Side-chain edits in a minibinder against a ferritin-like diiron protein

The target was a ferritin-like diiron domain-containing protein from unclassified Elusimicrobiota, and the sequence used may be just one domain of it. Its site was a largely helical surface with an adjoining loop, where aromatic and aliphatic side chains lay among charged ones.

Target sequence: MDKMLELLIQAFNMEYEDIFYYLREASFYKTKIKGAEKIVSTFEEFGRMELRHADILAMKIIALGGKAKLTYKPIESIPNMKDVLKKHIESESKMYRIYAELIEICTDRDFKLVLKGIREDEKDHLEKVTYLYKRTKFR

Starting minibinder, 64 residues: DDIIDRFKRVIDRMNPGSSFDRFVRRLIESLLRLYEETDDPDTPKFMKQLLRILSNSGVRIDFE

Modelled complex:
């Protein structure tokens, strides 16, 4: 399998996994945690952005002759907000590195610009989740 | 109940003025496209997982 296609499918699956985590967490915090409006709106926005990324990746995978195949992985119960934020720091960091590799190997000039935009979104997500993690710890 | 029919009912009950409902609609539409374009047994598992999340969140959508 082409390395580009392999990494695109990996990124596609990671984006979809994070959509489901952000959606579940935003839904839970919205109904269960008083004063959580900021984190709820942040996670809802992240979920929307990750879905946009997944759609872009799916279209490119298909254009390269691949299949936008999802590998099912049940989402796990996460007992507290600090562990949730720590998990997202880890996933956002990994996605940033995967997009960095995709950008390095990408030969399609227009798609490389798209990948750079997505990587900047992931960097922003990482910074915001890290900020929330630090604030939660000190509040 | 057919998972596609359940999703169509969910979409029909959504409030287009709600940003959350618009996001969930786009996610449902993405999953439906993947289901139709791939013969992948894992996509229906994601669709069922989404319905479980929506049911547990207190979203007023008729499930079951």
């Amino acid at each position: 399998m082409d390395k580009m296609l392999e990494l695109l499918i990996q990124a596609f699956n990671m984006e979809y996994e994070d959509i489901f985590y952000y959606l579940r967490e935003a839904s839970f915090y919205k109904t269960k945690i008083k004063g959580a409006e900021k984190i709820v709106s942040t996670f809802e926005e992240f979920g929307r952005m990750e879905l946009r990324h997944a759609d872009i990746l799916a279209m490119k995978i298909i254009a390269l002759g691949g299949k936008a195949k999802l590998t099912y992985k049940p989402i796990e119960s996460i007992p507290n907000m600090k562990d949730v934020l720590k998990k997202h720091i880890e996933s956002e960091s990994k996605m940033y590195r995967i997009y960095a590799e995709l950008i390095e190997i990408c030969t399609d000039r227009d798609f490389k610009l798209v990948l750079k935009g997505i990587r900047e979104d992931e960097k922003d997500h990482l910074e915001k989740v890290t900020y929330l993690y630090k604030r939660t710890k000190f509040r | 109940d057919d998972i596609i029919d359940r999703f169509k009912r969910v979409i029909d009950r959504m409030n287009p003025g709600s940003s959350f409902d618009r996001f969930v609609r786009r996610l449902i539409e993405s999953l439906l496209r993947l289901y139709e374009e791939t013969d992948d047994p894992d996509t229906p598992k994601f669709m069922k997982q989404l319905l479980r999340i929506l049911s547990n969140s207190g979203v007023r959508i008729d499930f079951e």

The binder met this site mainly through its second and third helices. Helix 2 lay against target Tyr16, Ile19, Leu23, Leu51 and Asp55, while helix 3 covered target Phe20 and the loop around target Tyr72. All structures and changes in binding were computed, and none was checked by measurement. Each step edited the reference, meaning the best binder so far, beginning with the starting design.

1. With phenylalanine in place of Leu27, binding was predicted to be poorer. Leu27, on helix 2, had rested against target Tyr16, Ile19 and Leu51, and the variant gave no reliable bound structure. A rigid ring may have been too bulky for a spot that suited leucine. The starting design remained the reference.

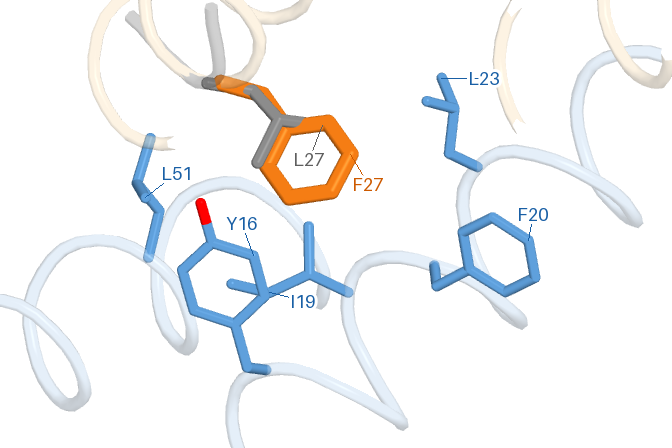
Phenylalanine in place of Leu27, with the old side chain gray, the new one orange, and target Tyr16, Ile19, Phe20, Leu23 and Leu51 blue. In every panel, a dashed line is a polar contact in that particular model; some don't hold up in repeat predictions, and the text doesn't count them.

2. Predicted binding after putting asparagine in place of Phe23 was weaker. This helix 2 ring had spanned target Ile19, Leu23, Gly47, Arg48 and Leu51, whereas asparagine reached only Arg48. Binder Phe20 picked up target Ser27, but the small polar amide probably left too much hydrophobic surface uncovered. The edit was dropped.

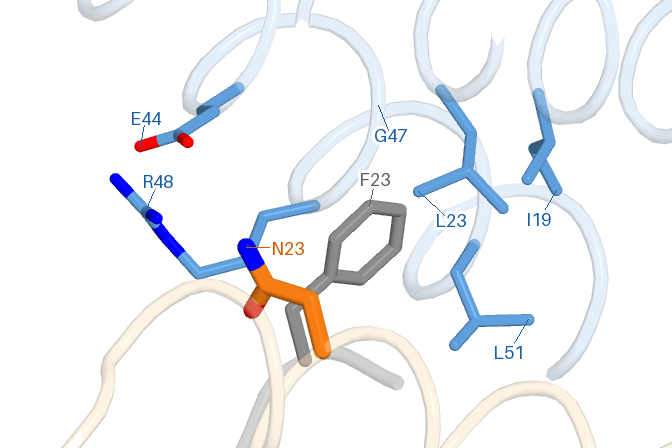
Asparagine in place of Phe23, beside target Ile19, Leu23, Gly47, Arg48 and Leu51.

3. Introduced together, tryptophan in place of Phe20, glutamine in place of Leu31 and isoleucine in place of Asp40 greatly impaired predicted binding. On helix 2, Phe20 had touched target Leu23 and Glu44, and Leu31 target Tyr16, while Asp40 in the following loop had met target Lys69. The variant could not be placed with confidence and was discarded. Crowding by tryptophan or lost hydrophobic packing at position 31 was plausible, but no single edit could be blamed.

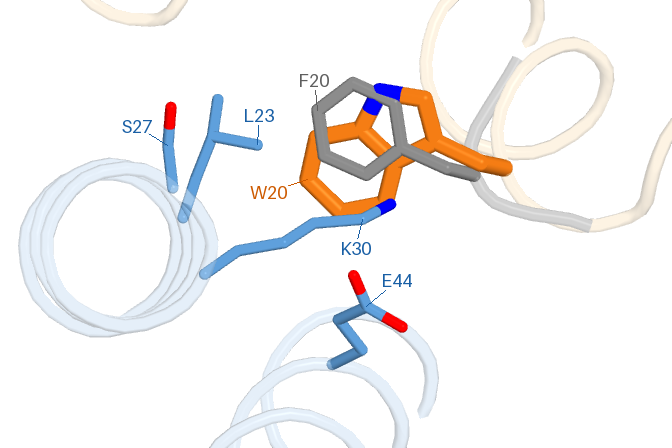
Tryptophan in place of binder Phe20, with target Leu23, Ser27, Lys30 and Glu44.

4. With leucine in place of Asp40 and glutamate in place of Lys45, the binder was expected to bind less tightly. Loop position 40 traded target Lys69 for Leu70, and position 45 on helix 3 stayed against target Tyr72. Binder Thr38 gained target Ala68, but binder Leu34 lost target Leu70 and binder Leu50 lost target Phe20. Those hydrophobic losses may have outweighed the gains, and neither edit was kept.

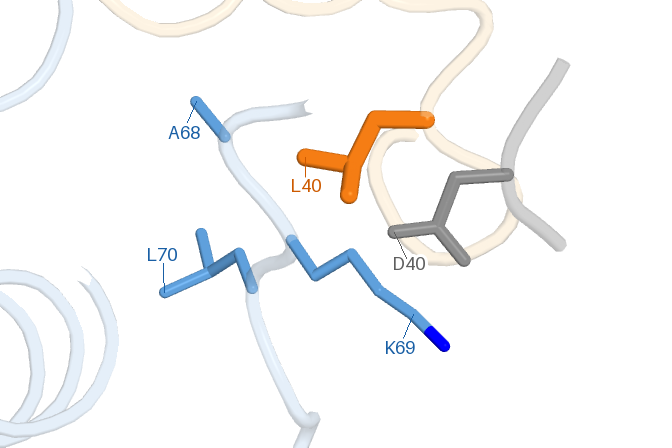
Leucine in place of Asp40, near target Ala68, Lys69 and Leu70.

5. The binder bearing aspartate in place of Phe23, phenylalanine in place of Arg26 and isoleucine in place of Leu31 was predicted to stick far worse than the reference. These helix 2 edits removed the broadly packed ring, took away a salt bridge to target Asp55 and reshaped the side chain facing target Tyr16. No trustworthy complex emerged, and the set was rejected. A carboxylate on a hydrophobic patch was a reasonable suspect, though it was not tested alone.

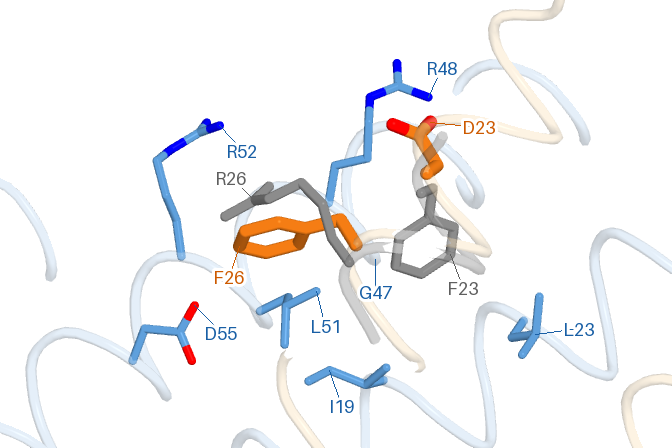
Aspartate in place of Phe23 and phenylalanine in place of Arg26, laid onto the earlier design's pose, with target Ile19, Leu23, Arg48, Leu51 and Asp55.

6. Leucine in place of Arg22 was a predicted improvement on the reference. Neither side chain at this helix 2 position held a steady contact with the target, although binder Leu27 now reached target Phe20. The contacts did not directly explain the gain; removing a positive charge may have let the helix settle differently. This variant became the reference.

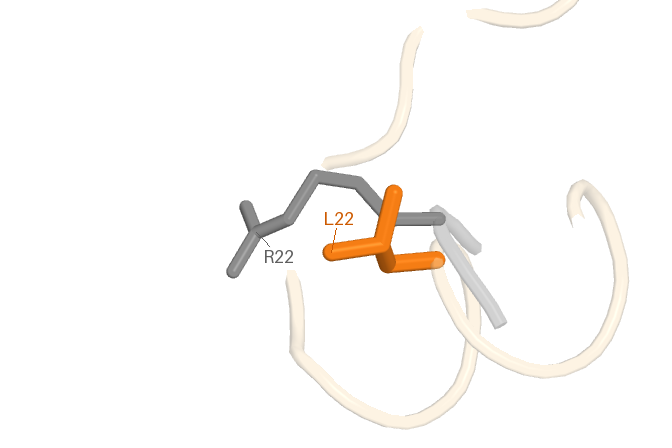
Leucine in place of Arg22, with no target residue near enough to be drawn.

7. With isoleucine in place of Arg26, asparagine in place of Gln49 and arginine in place of Leu50, binding was predicted to be much poorer. Ile26 settled against target Leu51, which Arg26 had only grazed. On helix 3, however, Gln49 had lain against target Phe20, Tyr72 and Ile75, hydrogen bonding to Tyr72 and the Ile75 backbone, and the shorter asparagine merely brushed Pro74 and Ile75. Arg50 kept target Phe20 but exchanged Leu23 for Ile75 and a hydrogen bond to the Lys73 backbone. Despite some gains on helix 2, the salt bridge from binder Arg33 to target Asp55 disappeared, suggesting a disturbance across both helices. The reference stood.

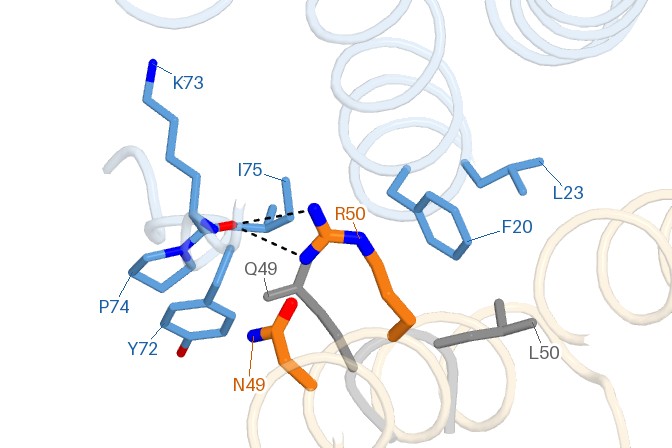
Asparagine in place of Gln49 and arginine in place of Leu50, with target Phe20, Leu23 and Tyr72 through Ile75.

8. Computed binding after putting phenylalanine in place of Ser57 was far weaker. This helix 3 serine had hydrogen bonded to target Ser27 and made a backbone hydrogen bond to target Thr31. Phenylalanine still touched Ser27 but lost both bonds. In this background, the ring apparently found too little packing to repay that loss, and the variant was set aside.

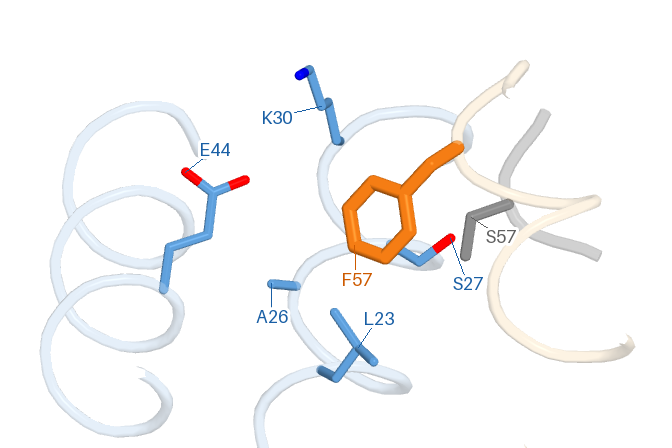
Phenylalanine in place of Ser57, with the old binder laid onto the new pose, beside target Leu23, Ala26, Ser27, Lys30 and Glu44.

9. When introduced into this binder, aspartate in place of Ser18, leucine in place of Phe23 and threonine in place of Arg33 severely impaired modelled binding. Asp18, in a loop, formed a new salt bridge with target Lys30. On helix 2, leucine kept target Leu23, Gly47 and Arg48 but missed Ile19 and Glu44, and threonine could not replace the salt bridge to target Asp55. Either loss could have mattered, and none of the edits went forward.

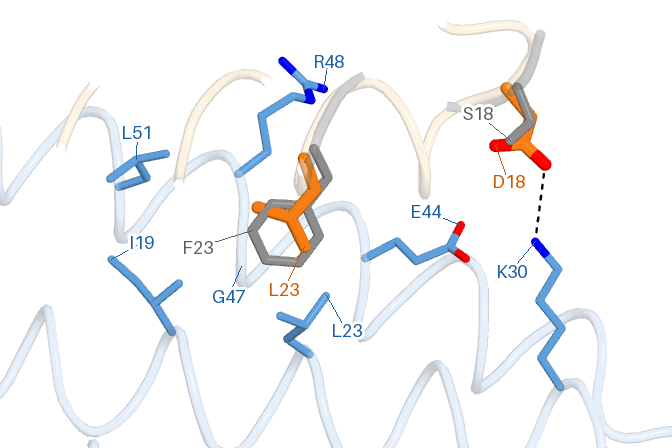
Leucine in place of Phe23 and aspartate in place of Ser18, with target Ile19, Leu23, Lys30, Glu44 and Arg48.

10. With glutamate in place of Arg26, arginine in place of Phe46 and phenylalanine in place of Ser57, the binder was expected to bind more tightly. Position 26 went from skimming target Leu51 to a salt bridge with target Arg48. On helix 3, Arg46 kept the old ring's packing against target Phe20, Leu70 and Tyr72 and hydrogen bonded to the backbone of target Thr71 and Lys73, as arginine's long stem and polar tip allow. Phe57 now lay against target Arg24, Ser27, Phe28 and Lys32 and preserved the backbone bond to Thr31. The contrast with step 8 suggested that its fit depended on the accompanying edits. All three entered the new reference.

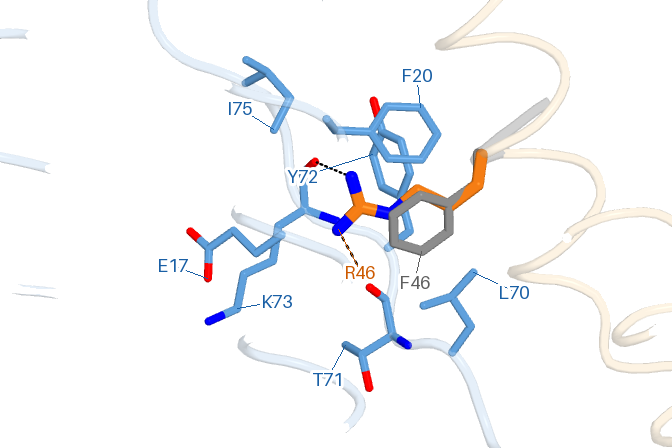
Arginine in place of Phe46, with target Phe20, Leu70, Thr71, Tyr72 and Lys73.

11. The binder bearing isoleucine in place of Phe20 was predicted to hold the target less well than the reference. Isoleucine retained target Leu23 and Glu44 but gave up the ring's contacts with target Ala26, Ser27 and Lys30. Its shorter reach was the likely cost when nothing else changed, and phenylalanine stayed.

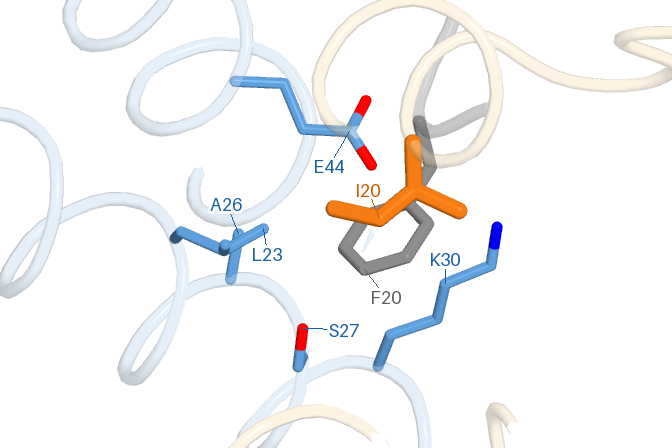
Isoleucine in place of binder Phe20, beside target Leu23, Ala26, Ser27, Lys30 and Glu44.

12. Serine in place of Asp40, together with valine in place of Pro44, was a computed improvement on the reference. Serine gave up a salt bridge to target Lys69 and only brushed that residue and Leu70. Position 44 had no lasting target contact before or after. Nearby, binder Thr43 gained target Leu70 while binder Thr38 lost target Ala68. The contacts offered no clear explanation, though replacing proline may have relaxed the beginning of helix 3. Both edits were carried forward.

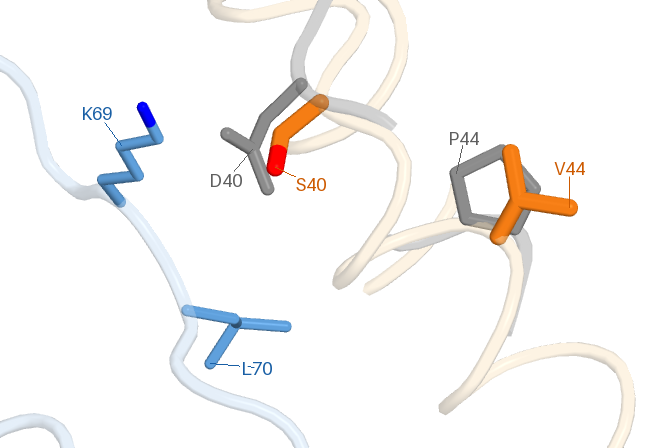
Serine in place of Asp40 and valine in place of Pro44, with target Lys69 and Leu70.

13. With serine in place of Glu37, binding was predicted to be comparable. The helix 2 glutamate had leaned on target Ile62, and serine made no persistent contact, so that interaction probably contributed little. The reference was unchanged.

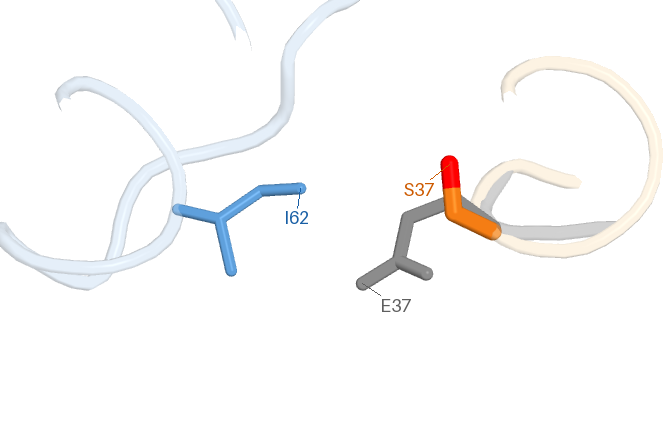
Serine in place of Glu37, near target Ile62.

14. Modelled binding after putting glutamate in place of Ser19 and asparagine in place of Glu37 was about the same. On helix 2, Glu19 exchanged a hydrogen bond to target Glu44 for packing against Glu44 and Arg48 and a salt bridge with the latter. Asn37 still touched target Ile62. This looked like an even trade of polar interactions, and the pair was not adopted.

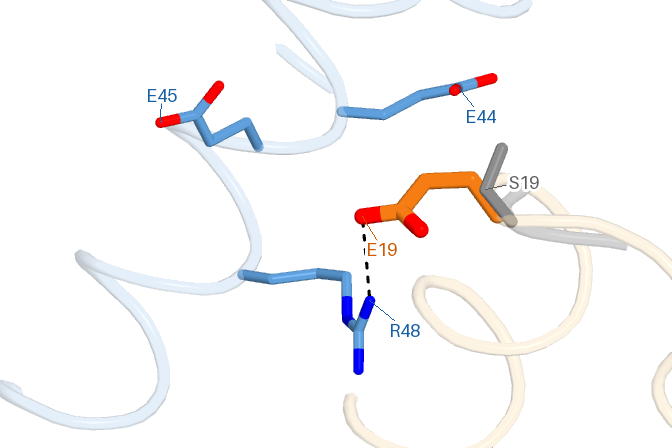
Glutamate in place of Ser19, with target Glu44, Glu45 and Arg48.

15. Introduced together, isoleucine in place of Phe20, glutamate in place of Asn56 and isoleucine in place of Val59 had essentially no effect on predicted binding. Ile20 lost target Ala26 and Ser27, but this time kept Lys30 and made a backbone hydrogen bond to Glu44. Glu56 on helix 3 added a salt bridge to target Arg24, and loop position 59 went from grazing target Thr31 to resting on Ser27. These gains may have offset the smaller side chain and the hydrogen bonds lost by binder Ser19 and Phe57. The reference was retained.

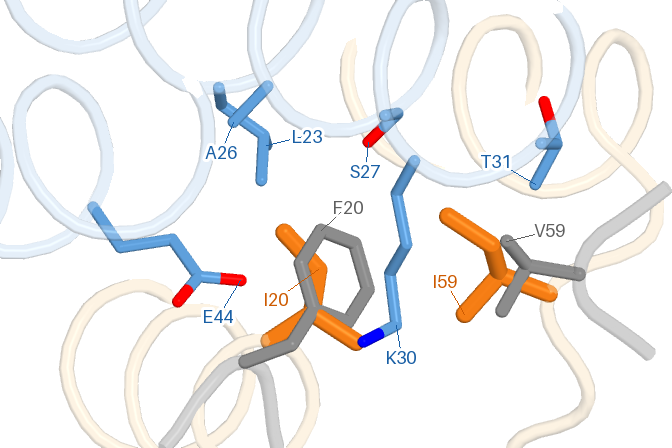
Isoleucine in place of both binder Phe20 and Val59, with target Leu23, Ala26, Ser27, Lys30, Thr31 and Glu44.

16. With asparagine in place of Leu31, glutamate in place of Asp42 and arginine in place of Lys45, the binder was expected to bind far less tightly. Asn31 hydrogen bonded to target Tyr16 where leucine had packed. On helix 3, Asp42 had touched target Thr71 and Tyr72 and bonded to the Tyr72 backbone, but the longer glutamate met target Lys67 instead. Position 45 also let go of target Tyr72. The whole binder shifted, and its Phe20 lost target Ala26, Lys30 and Glu44. Preserving the charges was evidently not enough to preserve the fit, and the set was dropped.

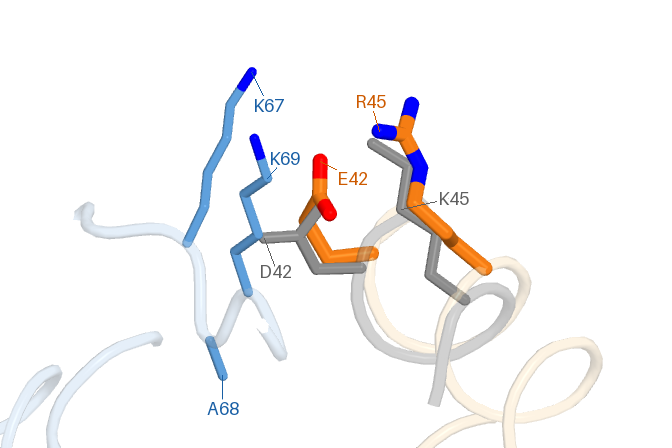
Glutamate in place of Asp42 and arginine in place of Lys45, with the old binder laid onto the new pose, near target Lys67, Ala68 and Lys69.

17. The binder bearing lysine in place of Ser19, tyrosine in place of Arg46 and histidine in place of Phe57 was predicted to stick about as well as the reference. Lys19 swapped the hydrogen bond to target Glu44 for a salt bridge with target Glu45. Tyr46 reproduced arginine's packing and its bond to the target Lys73 backbone, and His57 kept phenylalanine's contacts except target Lys32. The replacements seemed to do much the same jobs, and the reference stayed.

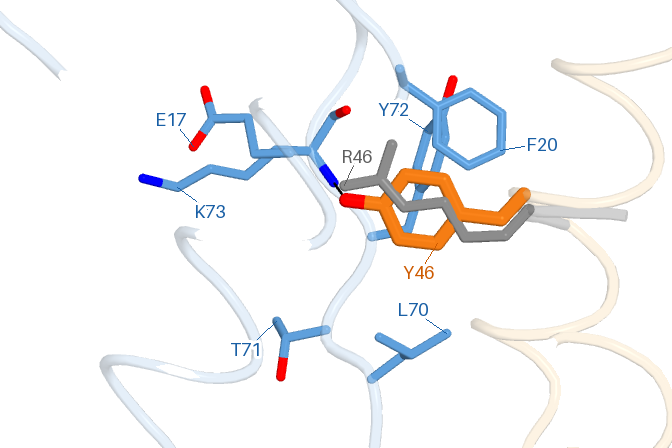
Tyrosine in place of Arg46, with target Phe20, Leu70, Thr71, Tyr72 and Lys73.

The best design overall came from step 12. It carried leucine in place of Arg22, glutamate in place of Arg26, serine in place of Asp40, valine in place of Pro44, arginine in place of Phe46 and phenylalanine in place of Ser57. It was predicted to bind far better than the starting design, and its interface was modelled with confidence.

Final sequence: DDIIDRFKRVIDRMNPGSSFDLFVRELIESLLRLYEETDSPDTVKRMKQLLRILSNFGVRIDFE

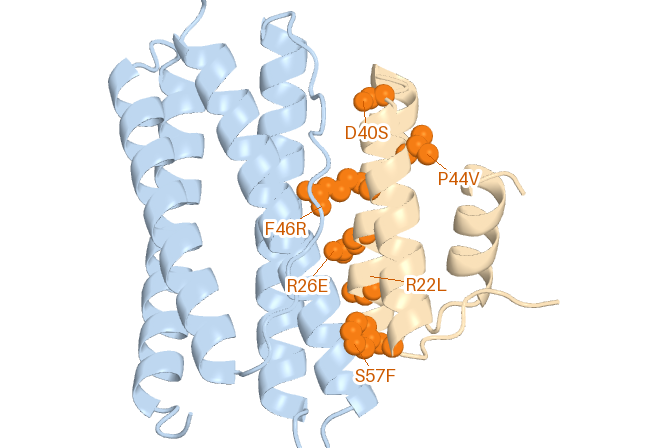
The whole final complex, with the target pale blue, the binder pale orange and the side chains that differ from the start as orange spheres.

On helix 2, the predictions favored a hydrophobic face: phenylalanine at binder positions 20 and 23 around target Leu23, and leucine at 27 against target Tyr16, Ile19 and Leu51. Binder Leu31 and Leu34 extended that face over target Tyr16. Polar partners flanked it in the best design, with binder Glu26 meeting target Arg48 and binder Ser30 and Arg33 meeting target Asp55. Leucine was preferred to arginine at position 22.

On helix 3, the favored side chains could both pack and hydrogen bond to the target's loop backbone: aspartate at 42, arginine or tyrosine at 46, and glutamine at 49, with Leu50 and Ile53 covering target Leu23. Phenylalanine or histidine suited position 57 only alongside the edits at 26 and 46, and Ser40 and Val44 were favored as a pair. These preferences came from combined edits, so the share of each residue remained uncertain. Positions 19 and 37 tolerated several polar side chains.

The predictions argued against shrinking binder Phe23, putting a ring at 27, shrinking binder Phe20 without compensation, or adding the ring at 57 alone. They also disfavored combinations that pulled binder positions 42, 45 or 49 away from target Tyr72, even when new contacts appeared elsewhere.